A tryptophan on a short helix is the landmark of this site on a Corynebacterium minor tail protein. Nearby lie an exposed strand edge and a longer helix bearing a second tryptophan. The binder is a 91-residue minibinder.

Target sequence: MARRPQATVYVDGARELRRSLKKAGLDVRDDLKDAHRAAANHVLVRSREIVPVAPLSMTSAVPGLLRDSLRPGATQTAAIVRAGKKRVPYAGPIHWGWKARKIKPSLYLTRAAKDTEPNWVKEYLKKFEDIIDKIEGAPQ

Starting binder: EEEEEDEEELEEALEETEEDGSISLFFMPSPNGRPRYFFPISRAELEEMEEDDDFDLEEKVGKSLDDDPDRSYVFFRTDDPEEAAERLARQ

Here is the predicted structure of the unmutated complex.
């Protein structure tokens, strides 16, 4: 007998799970977004610690604009951390690197996510289990 | 209406990426508990990456371009951010 993993179902199936619960009269939209928001907040806090701040010697730059542009988001299927705004067009090149300007990758989003991965993964799965427990206790 | 909220957040992230040089990290645990990381990228960025002979488009992209040929962006998926930086650095 082979143990057949249904692991893709958990991640790819969050949308299908949400729709099944919706048909049963359970609205878990806010619960799913809350779980993703919590994960996003872990990464956000760490990314604000890592992100480069413009050197004070650059008079045309306002220190901390990139850091201040960092913001969380969430959908029912994903956590989001975003960087950059109209006044901060260098968010991408600072993150991934900019060879012509000799800027090494700072990786402030991806390093933040990796640094906090054990913590936000654990919290996320706990919240996801709590949502599943609502299914088992729901009148159907 | 609920799906429209998700689409609005996605569209905002994509518009900012294309216009401002903003970036967005999307992430979630995979079924085995290991997270997956995604970034929206434009077709122009993807074409630059495809010029690299060692680049495997289908392995690095979360969606096939032939699923929606009118799409102006794809999600770039990676388990290794430092390797991704080699591909995504601005020249």
């Amino acid at each position: 007998m082979a143990r057949r993993p249904q692991a893709t179902v958990y991640v790819d199936g969050a949308r299908e799970l949400r729709r099944s619960l919706k048909k049963a009269g359970l609205d878990v939209r806010d619960d799913l977004k809350d779980a993703h928001r919590a994960a996003a907040n872990h990464v956000l806090v760490r990314s604000r610690e890592i992100v480069p701040v413009a050197p004070l010697s650059m008079t045309s730059a306002v220190p901390g604009l990139l850091r201040d542009s960092l913001r969380p988001g969430a959908t029912q299927t994903a956590a989001i951390v975003r960087a950059g705004k109209k006044r901060v067009p260098y968010a991408g090149p600072i993150h991934w690197g900019w060879k012509a300007r000799k800027i090494k990758p700072s990786l402030y989003l991806t390093r933040a996510a990796k640094d906090t991965e054990p913590n936000w993964v654990k919290e996320y799965l706990k919240k996801f289990e709590d949502i599943i427990d609502k299914i088992e206790g729901a009148p159907q | 209406e609920e799906e429209e909220e998700d689409e609005e957040e996605l569209e905002e992230a994509l518009e900012e990426t294309e216009e401002d040089g903003s970036i967005s990290l999307f992430f979630m645990p995979s079924p085995n508990g290991r997270p997956r990381y995604f970034f929206p990228i434009s077709r122009a960025e993807l074409e630059e990456m495809e010029e690299d002979d060692d680049f495997d488009l289908e392995e690095k992209v979360g969606k096939s371009l032939d699923d929606d040929p009118d799409r102006s962006y794809v999600f770039f998926r990676t388990d290794d951010p430092e390797e991704a930086a080699e591909r995504l650095a601005r020249q």

All structures here are computed, and each change in binding reflects how a structure prediction model rates the variant's interface, not a measurement.

The binder's first strand initially pairs with the backbone of target Ala79, Val81 and Ala83. Its second strand reaches target Trp96 and Trp120, and its fifth helix also covers Trp96. Each candidate makes replacements in the running best, initially the starting binder.

The first candidate combines S22I, E82L, A85V and A89T, at positions touching target Gly84, Leu107, Trp96 and Pro105, and Gly97, respectively. It ranks lower. The binder shifts, Ile22 only grazes the target, and all three new fifth-helix residues lose steady contact. Branched side chains may fit this helix face poorly.

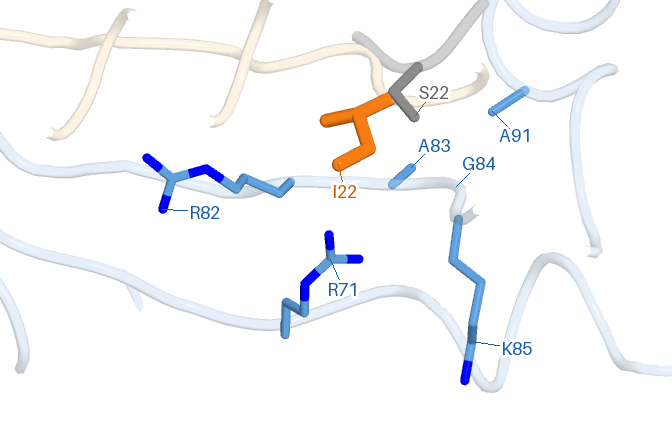
S22I near target Arg82, Gly84 and Lys85, with the old side chain gray, the new one orange and target residues blue. Throughout, dashed lines are the polar contacts of just the one model drawn; the description keeps to bonds found in a majority of the models.

Next come P31F, Y37S and A89N. Binder Pro31 rests on target Ala7, Thr8 and Val11, Tyr37 packs against target Ala113 and Trp120 and hydrogen-bonds to Glu117, and Ala89 touches target Gly97. The candidate ranks far lower, with no reliable placement on the target. Losing the tyrosine's ring and reach is one plausible cause.

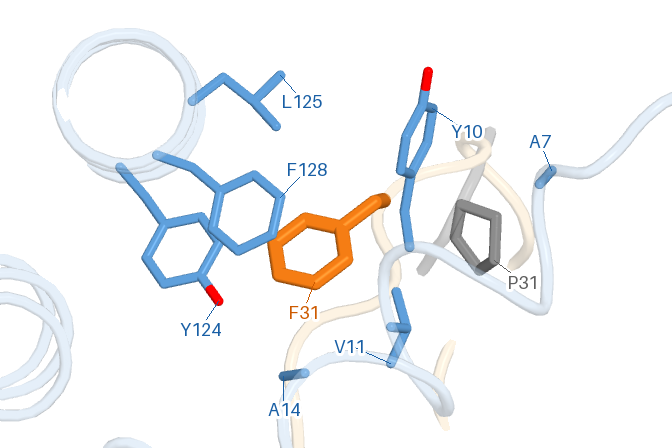
P31F, superposed on the earlier pose, near target Ala7, Val11 and Phe128.

E2Y and E16N remove salt bridges to target Arg29 and Arg71, while P31A alters the proline beside target Val11. The result ranks lower. In a shifted pose, binder Tyr2 and Ala31 make only glancing contact, and Asn16 has a backbone hydrogen bond with target Arg82. Neutral residues probably complement this basic surface less well.

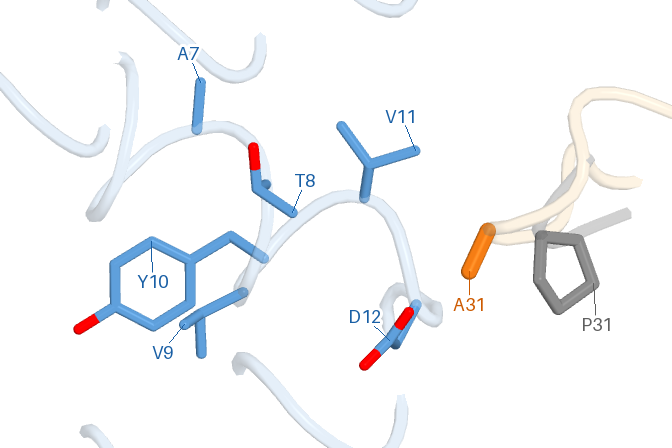
P31A beside target Ala7, Thr8, Val11 and Asp12.

Another candidate joins E3P, D20L, L25F and P35V. Binder Glu3 pairs with target Arg18 and Arg19, Asp20 meets target Lys85 and Lys86, Leu25 packs on target Leu109, and Pro35 lies against target Glu117, Trp120 and Val121. It ranks far lower. No dependable pose emerges, so lost charge, a helix-disrupting proline and crowding at the strand all remain possible explanations.

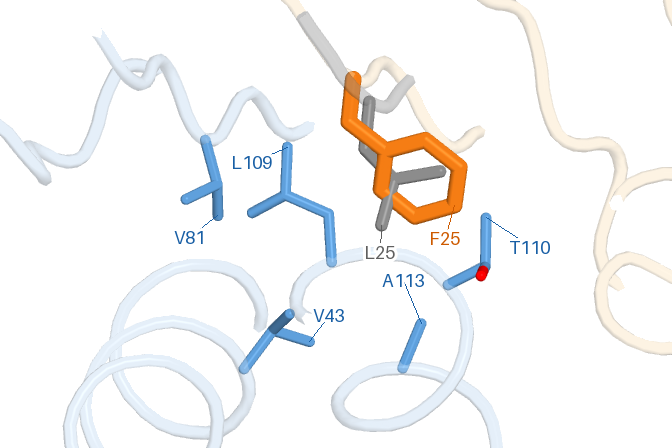
L25F among target Val43, Val81, Leu109 and Ala113.

F27M changes a ring lodged among target Ala39, Ala40, Val43, Ala79, Ile80 and Trp120, while L57P and K60Q lie away from the interface. This candidate ranks higher and becomes the running best. Binder Met27 keeps the strand hydrogen bond and all that packing except Ala39, and binder Phe39 now reaches target Leu109. Flexible methionine may let the sheet settle more closely, although the distant replacements could contribute.

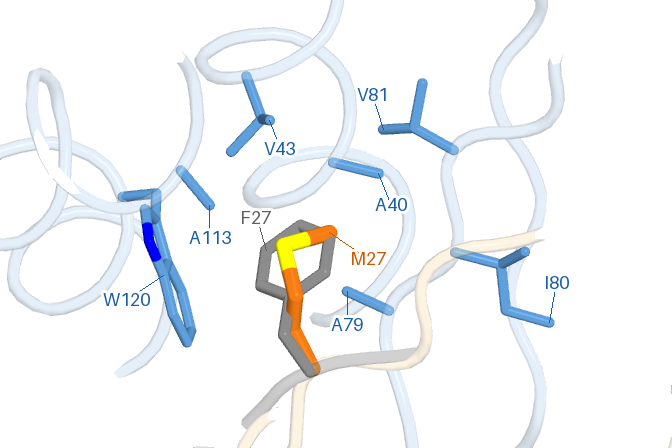
F27M among target Ala40, Val43, Ile80 and Trp120.

A13E, S22V, D66Q and L88W follow. Binder Ala13 grazes target Arg82, Ser22 touches target Gly84, Asp66 has no steady partner, and Leu88 packs on target Trp96. The ranking is lower. Binder Glu13 gains a salt bridge to Arg82, but Val22 makes little contact and Trp88 loses Trp96, suggesting that lost packing outweighs the new charge pair.

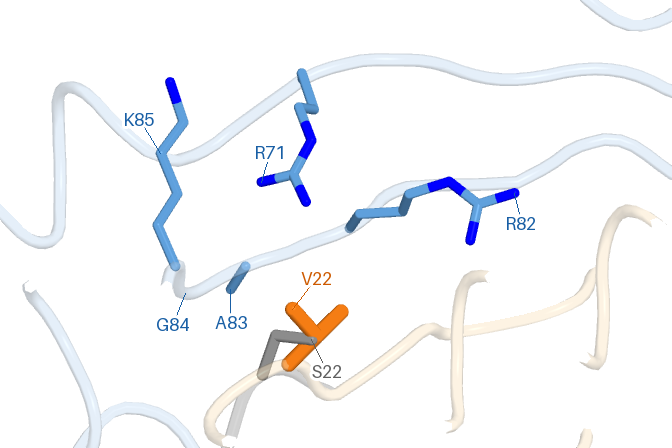
S22V near target Arg71, Arg82, Gly84 and Lys85.

F39M replaces a ring touching target Trp96, Leu109 and Thr110, together with E45Q and S64Y at positions without steady contacts. The candidate ranks lower. The pose moves, leaving binder Met39 against target His95 and Trp96, and Gln45 barely reaching Trp96. Binder Tyr64 finds target Leu107 and Arg111, but this apparently does not compensate for changes around the lost ring.

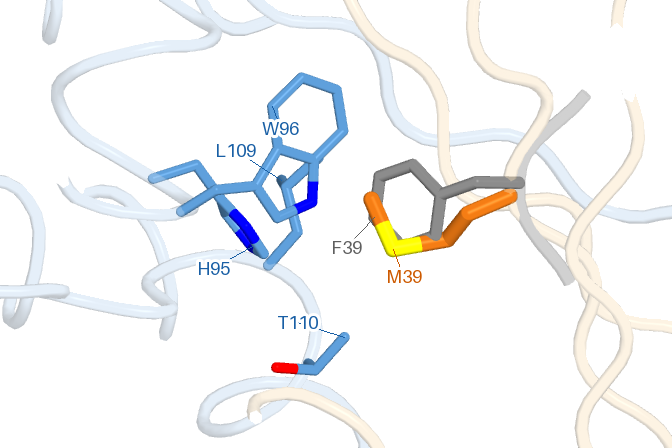
F39M with target His95, Trp96, Leu109 and Thr110.

M27F restores the original ring beside target Val43 and Trp120. With it come P29L, at a proline on target His36, Trp120 and Tyr124, and P31L, at one now on target Tyr10 and Leu125. The combination ranks lower. Binder Phe27 misses target Ile80, Leu29 trades target His36 for Val121 and Leu125, and Leu31 moves to target Asp12 and Gly13. The prolines may hold this segment in a shape that leucines cannot.

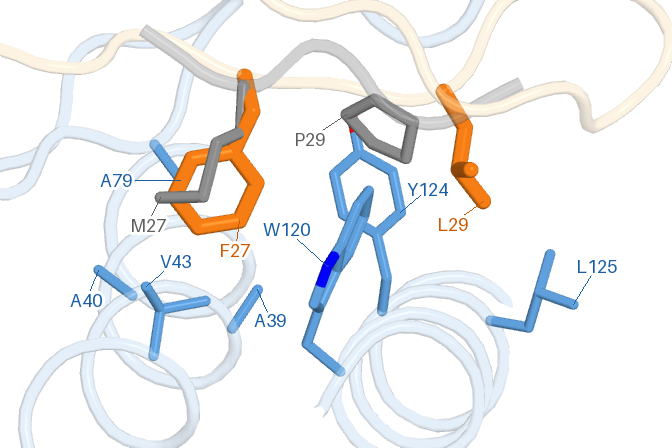
M27F and P29L with target Val43, Trp120, Tyr124 and Leu125.

E16D shortens an acid paired with target Arg71 and Arg82, L25A trims a leucine on target Leu109, and A84R enlarges an alanine on target Trp96. Together they rank lower. In the shifted complex, binder Ala25 retains its contacts, but Asp16 loses its salt bridges and Arg84 has no steady partner. Aspartate seems too short here, and arginine ill-suited to a close fit against tryptophan.

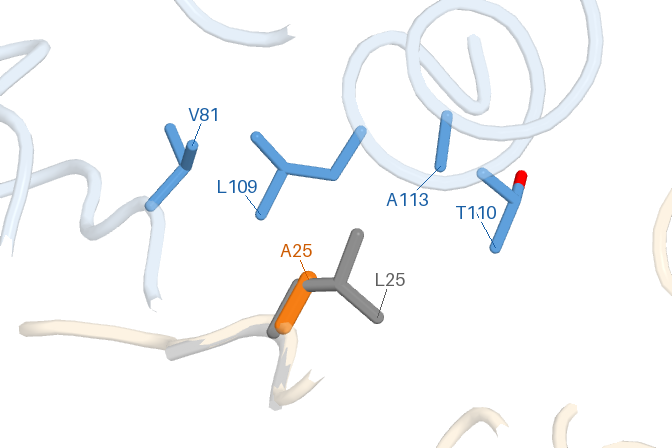
L25A near target Val81, Leu109, Thr110 and Ala113.

I23M, P35R, D66G and R90A are then combined. Binder Ile23 packs on target Ala91, Gly92, His95 and Leu109, and Pro35 on target Glu117, Trp120 and Val121. Binder Asp66 makes no steady contact, while Arg90 touches target Pro93 and Trp98 and bonds through its backbone to Gly97 and Lys99. This ranks lower. Binder Met23 reaches target Trp96 and Arg35 forms a salt bridge with Glu117, but Ala90 loses its hold. That loss, or a helix loosened by glycine, may outweigh the gains.

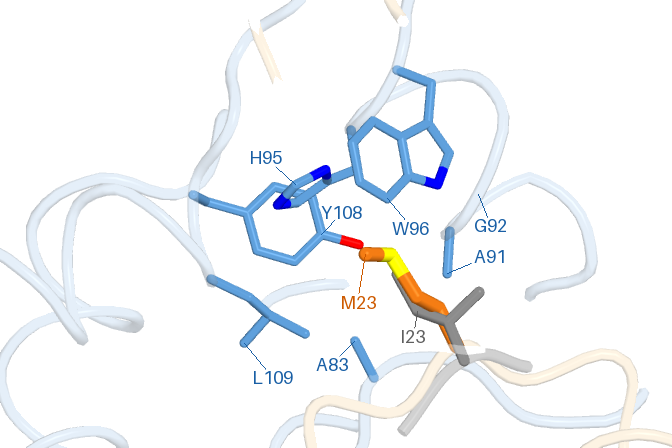
I23M among target Gly92, His95, Trp96 and Leu109.

S24E and S30N alter serines that skim target Arg82 and Tyr10, respectively, and A85L enlarges an alanine on target Trp96 and Pro105. The candidate ranks far lower. Binder Glu24 pairs with Arg82, Asn30 has no steady contact, and Leu85 touches target Trp96 and Leu107. These contacts hardly explain the drop, though the pose shifts and the second strand loses some packing.

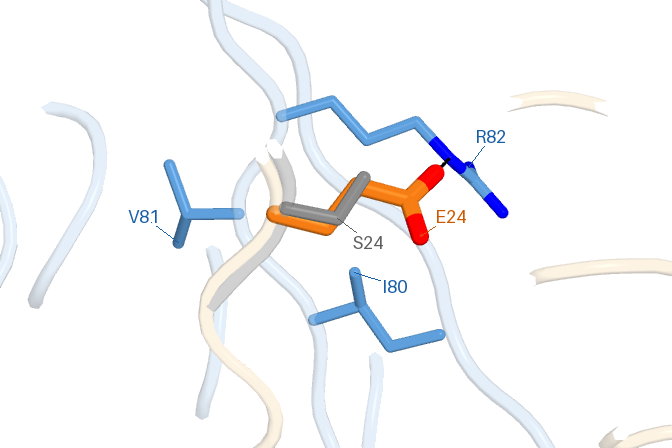
S24E beside target Ile80, Val81 and Arg82.

I23M and P35R return, at the positions by target His95 and Glu117, now with E45Q and E48A, where neither glutamate has a steady partner. The candidate ranks higher and is carried forward. As the pose adjusts, binder Met23 and Gln45 both pack on target Trp96, Arg35 pairs with Glu117, and binder Glu2 engages target Arg18. Fuller coverage of the tryptophan and better charge pairing may help. However, I23M, P35R and E45Q have each appeared in lower-ranking candidates, so their value may depend on context.

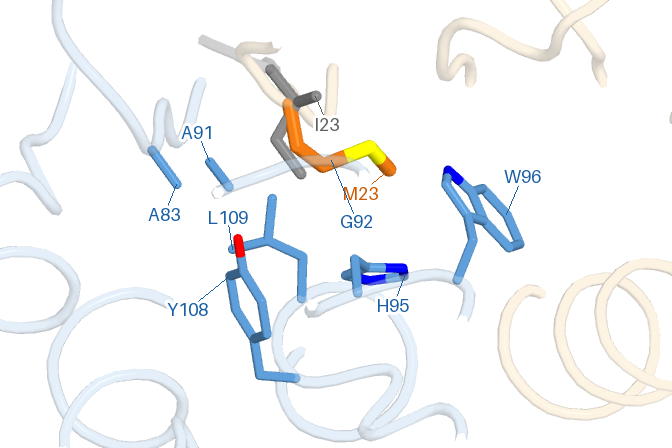
I23M among target Ala91, His95, Trp96 and Leu109.

M27T shortens the side chain against target Val43, Ile80 and Trp120. It accompanies A89L, beside target Pro105, and F38R and E58D, both without steady contacts. The outcome ranks far lower. Binder Leu89 still touches Pro105, but Thr27 keeps only its backbone hydrogen bond and the pose moves. Threonine is probably too short and polar for this hydrophobic pocket.

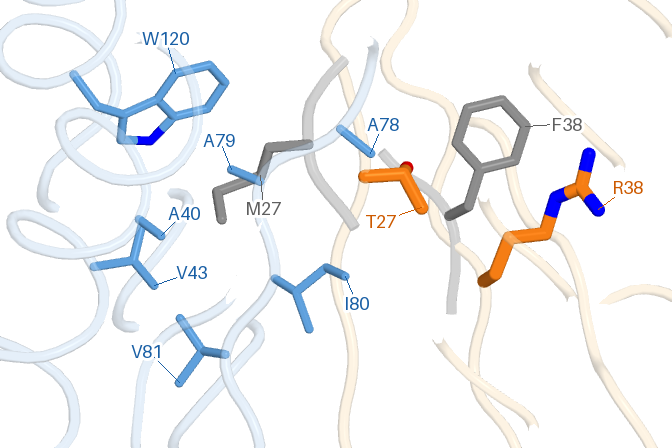
M27T and F38R, shown with target Val43, Ala79, Ile80 and Trp120.

F39M, at the ring now on target Trp96 and Thr110, is tried with D54P and F55E in a loop off the interface. This set ranks far lower. Binder Met39 touches target His95, Trp96 and Leu109, while the first helix loses its links to target Arg18 and Gln76. The methionine's contacts do not account for so large a fall, and the loop replacements may disturb the binder's fold.

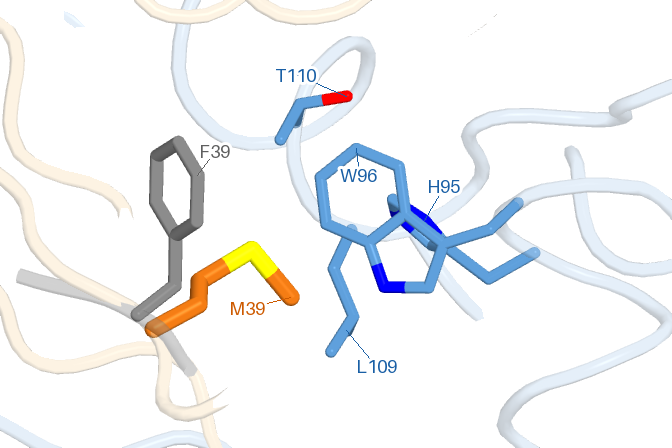
F39M near target His95, Trp96, Leu109 and Thr110.

S24G, P29L, E58D and A85L form the next candidate. Binder Ser24 touches target Arg82, Pro29 meets target His36, Trp120 and Tyr124, Glu58 has no steady partner, and Ala85 nestles against target Trp96, Leu107 and Thr110. It ranks far lower. With the binder displaced, Gly24 scarcely touches the target, Leu29 loses His36 and Trp120, and Leu85 loses steady contact. Glycine may loosen the strand, and leucine may be too bulky at position 85.

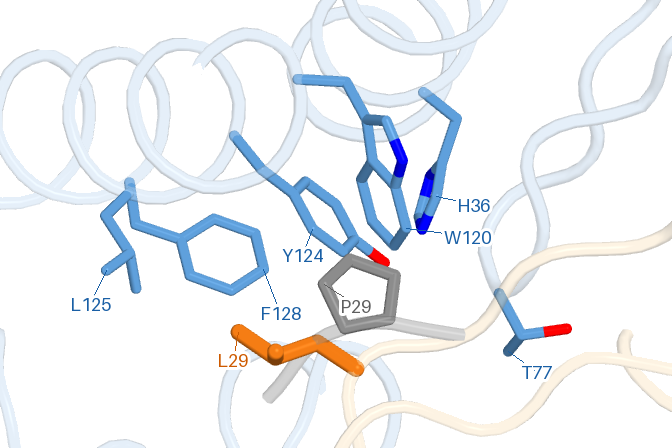
P29L with target His36, Trp120, Tyr124 and Leu125.

A13E, at the alanine grazing target Arg82, is combined with F39M, at the ring on target Trp96 and Thr110, and A44E, off the interface. The ranking is lower. Binder Glu13 pairs with Arg82 as binder Glu9 lets go, so one salt bridge may simply replace another. Binder Met39 retains only Trp96.

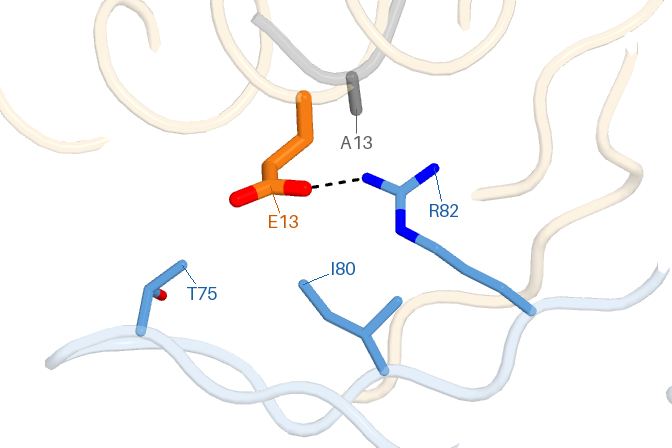
A13E near target Thr75, Ile80 and Arg82, with the old binder superposed on the new pose.

Y37F removes the hydroxyl from a tyrosine that packs on target Ala113 and hydrogen-bonds to Glu117 and Trp120. R36N and E58Q change residues without steady contacts. The candidate ranks lower. Binder Phe37 keeps only its packing on Trp120, which suggests that the hydroxyl helps seat the ring against this helix.

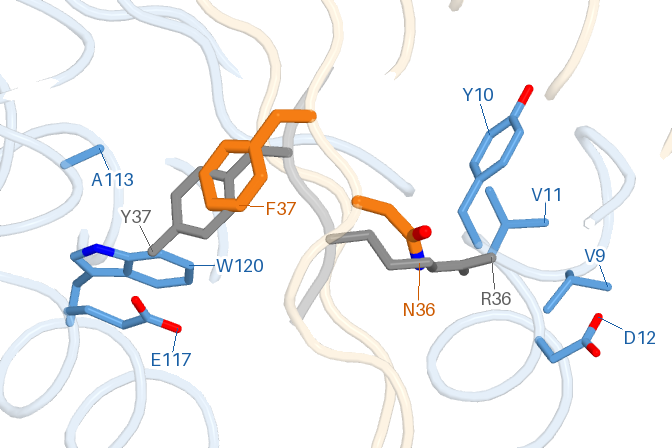
Y37F and R36N, shown with target Ala113, Glu117 and Trp120.

E2D shortens an acid paired with target Arg18 and Lys22, and comes with F26A, Q45V and E82W, at residues on target Ile80, Trp96 and Lys114, respectively. These rank far lower. Binder Trp82 keeps Lys114, but the pose shifts, Asp2 and Ala26 make only faint contact, and Val45 moves to target Pro93. Shortening several contacting side chains at once probably costs too much.

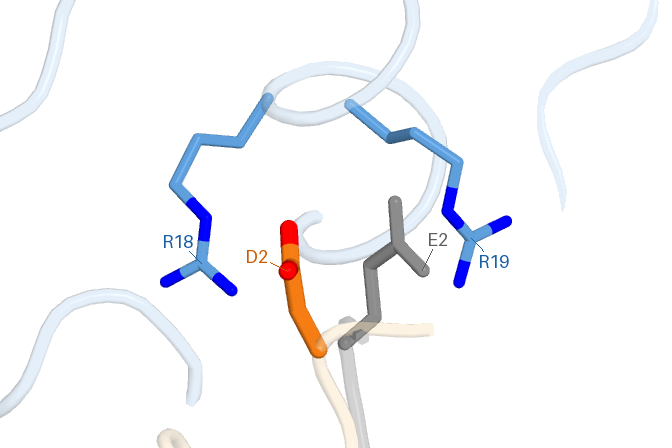
E2D near target Arg18 and Arg19, with the old binder superposed on the new pose.

E16R reverses a charge paired with target Arg82, Y37N replaces the tyrosine bonded to target Glu117 and Trp120, and P57A lies off the interface. The candidate ranks far lower. In a shifted pose, binder Arg16 has no steady partner and Asn37 merely brushes Trp120. Charge repulsion and the missing ring are both likely contributors.

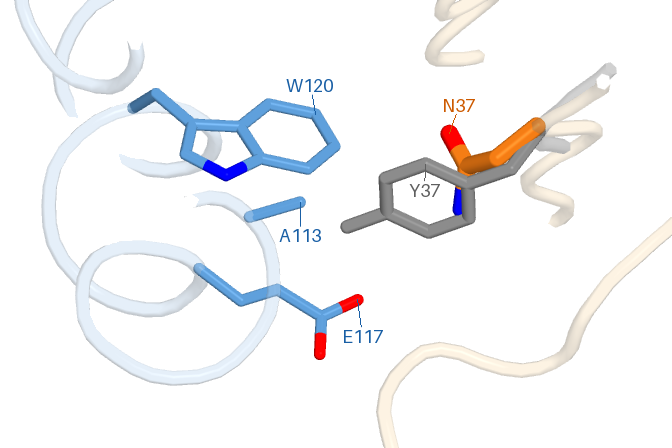
Y37N beside target Ala113, Glu117 and Trp120.

The best design overall carries F27M, L57P and K60Q together with I23M, P35R, E45Q and E48A. It ranks higher than the starting binder, and its interface is predicted with confidence.

Final binder: EEEEEDEEELEEALEETEEDGSMSLFMMPSPNGRRRYFFPISRAQLEAMEEDDDFDPEEQVGKSLDDDPDRSYVFFRTDDPEEAAERLARQ

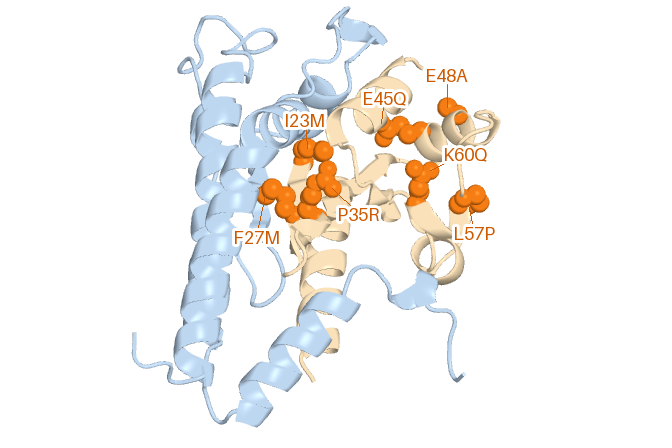
The final complex, with the target pale blue, the binder pale orange and side chains that differ from the start as orange spheres.

Because replacements always come in groups, preferences at single positions remain inferences. The predictions favor a binder strand paired with target Ala79, Val81 and Ala83, carrying substantial hydrophobic side chains at binder positions 23 and 25 to 27. Position 27 appears best served by methionine, which reaches target Val43 and Trp120. Around Trp120, they favor binder Pro29 and Tyr37, the latter with both ring and hydroxyl, and accommodate binder Arg35 opposite target Glu117. Around target Trp96, they favor binder Phe39, Leu88 and a small Ala85, with Met23 and Gln45 adding coverage in the best design. Glutamates at binder positions 2 and 16 suit target Arg18, Lys22 and Arg82. The predictions argue against shortening or reversing those acids, replacing the prolines at 29 and 31, placing a small polar residue at 27 or 37, or adding bulk where the fifth helix meets Trp96.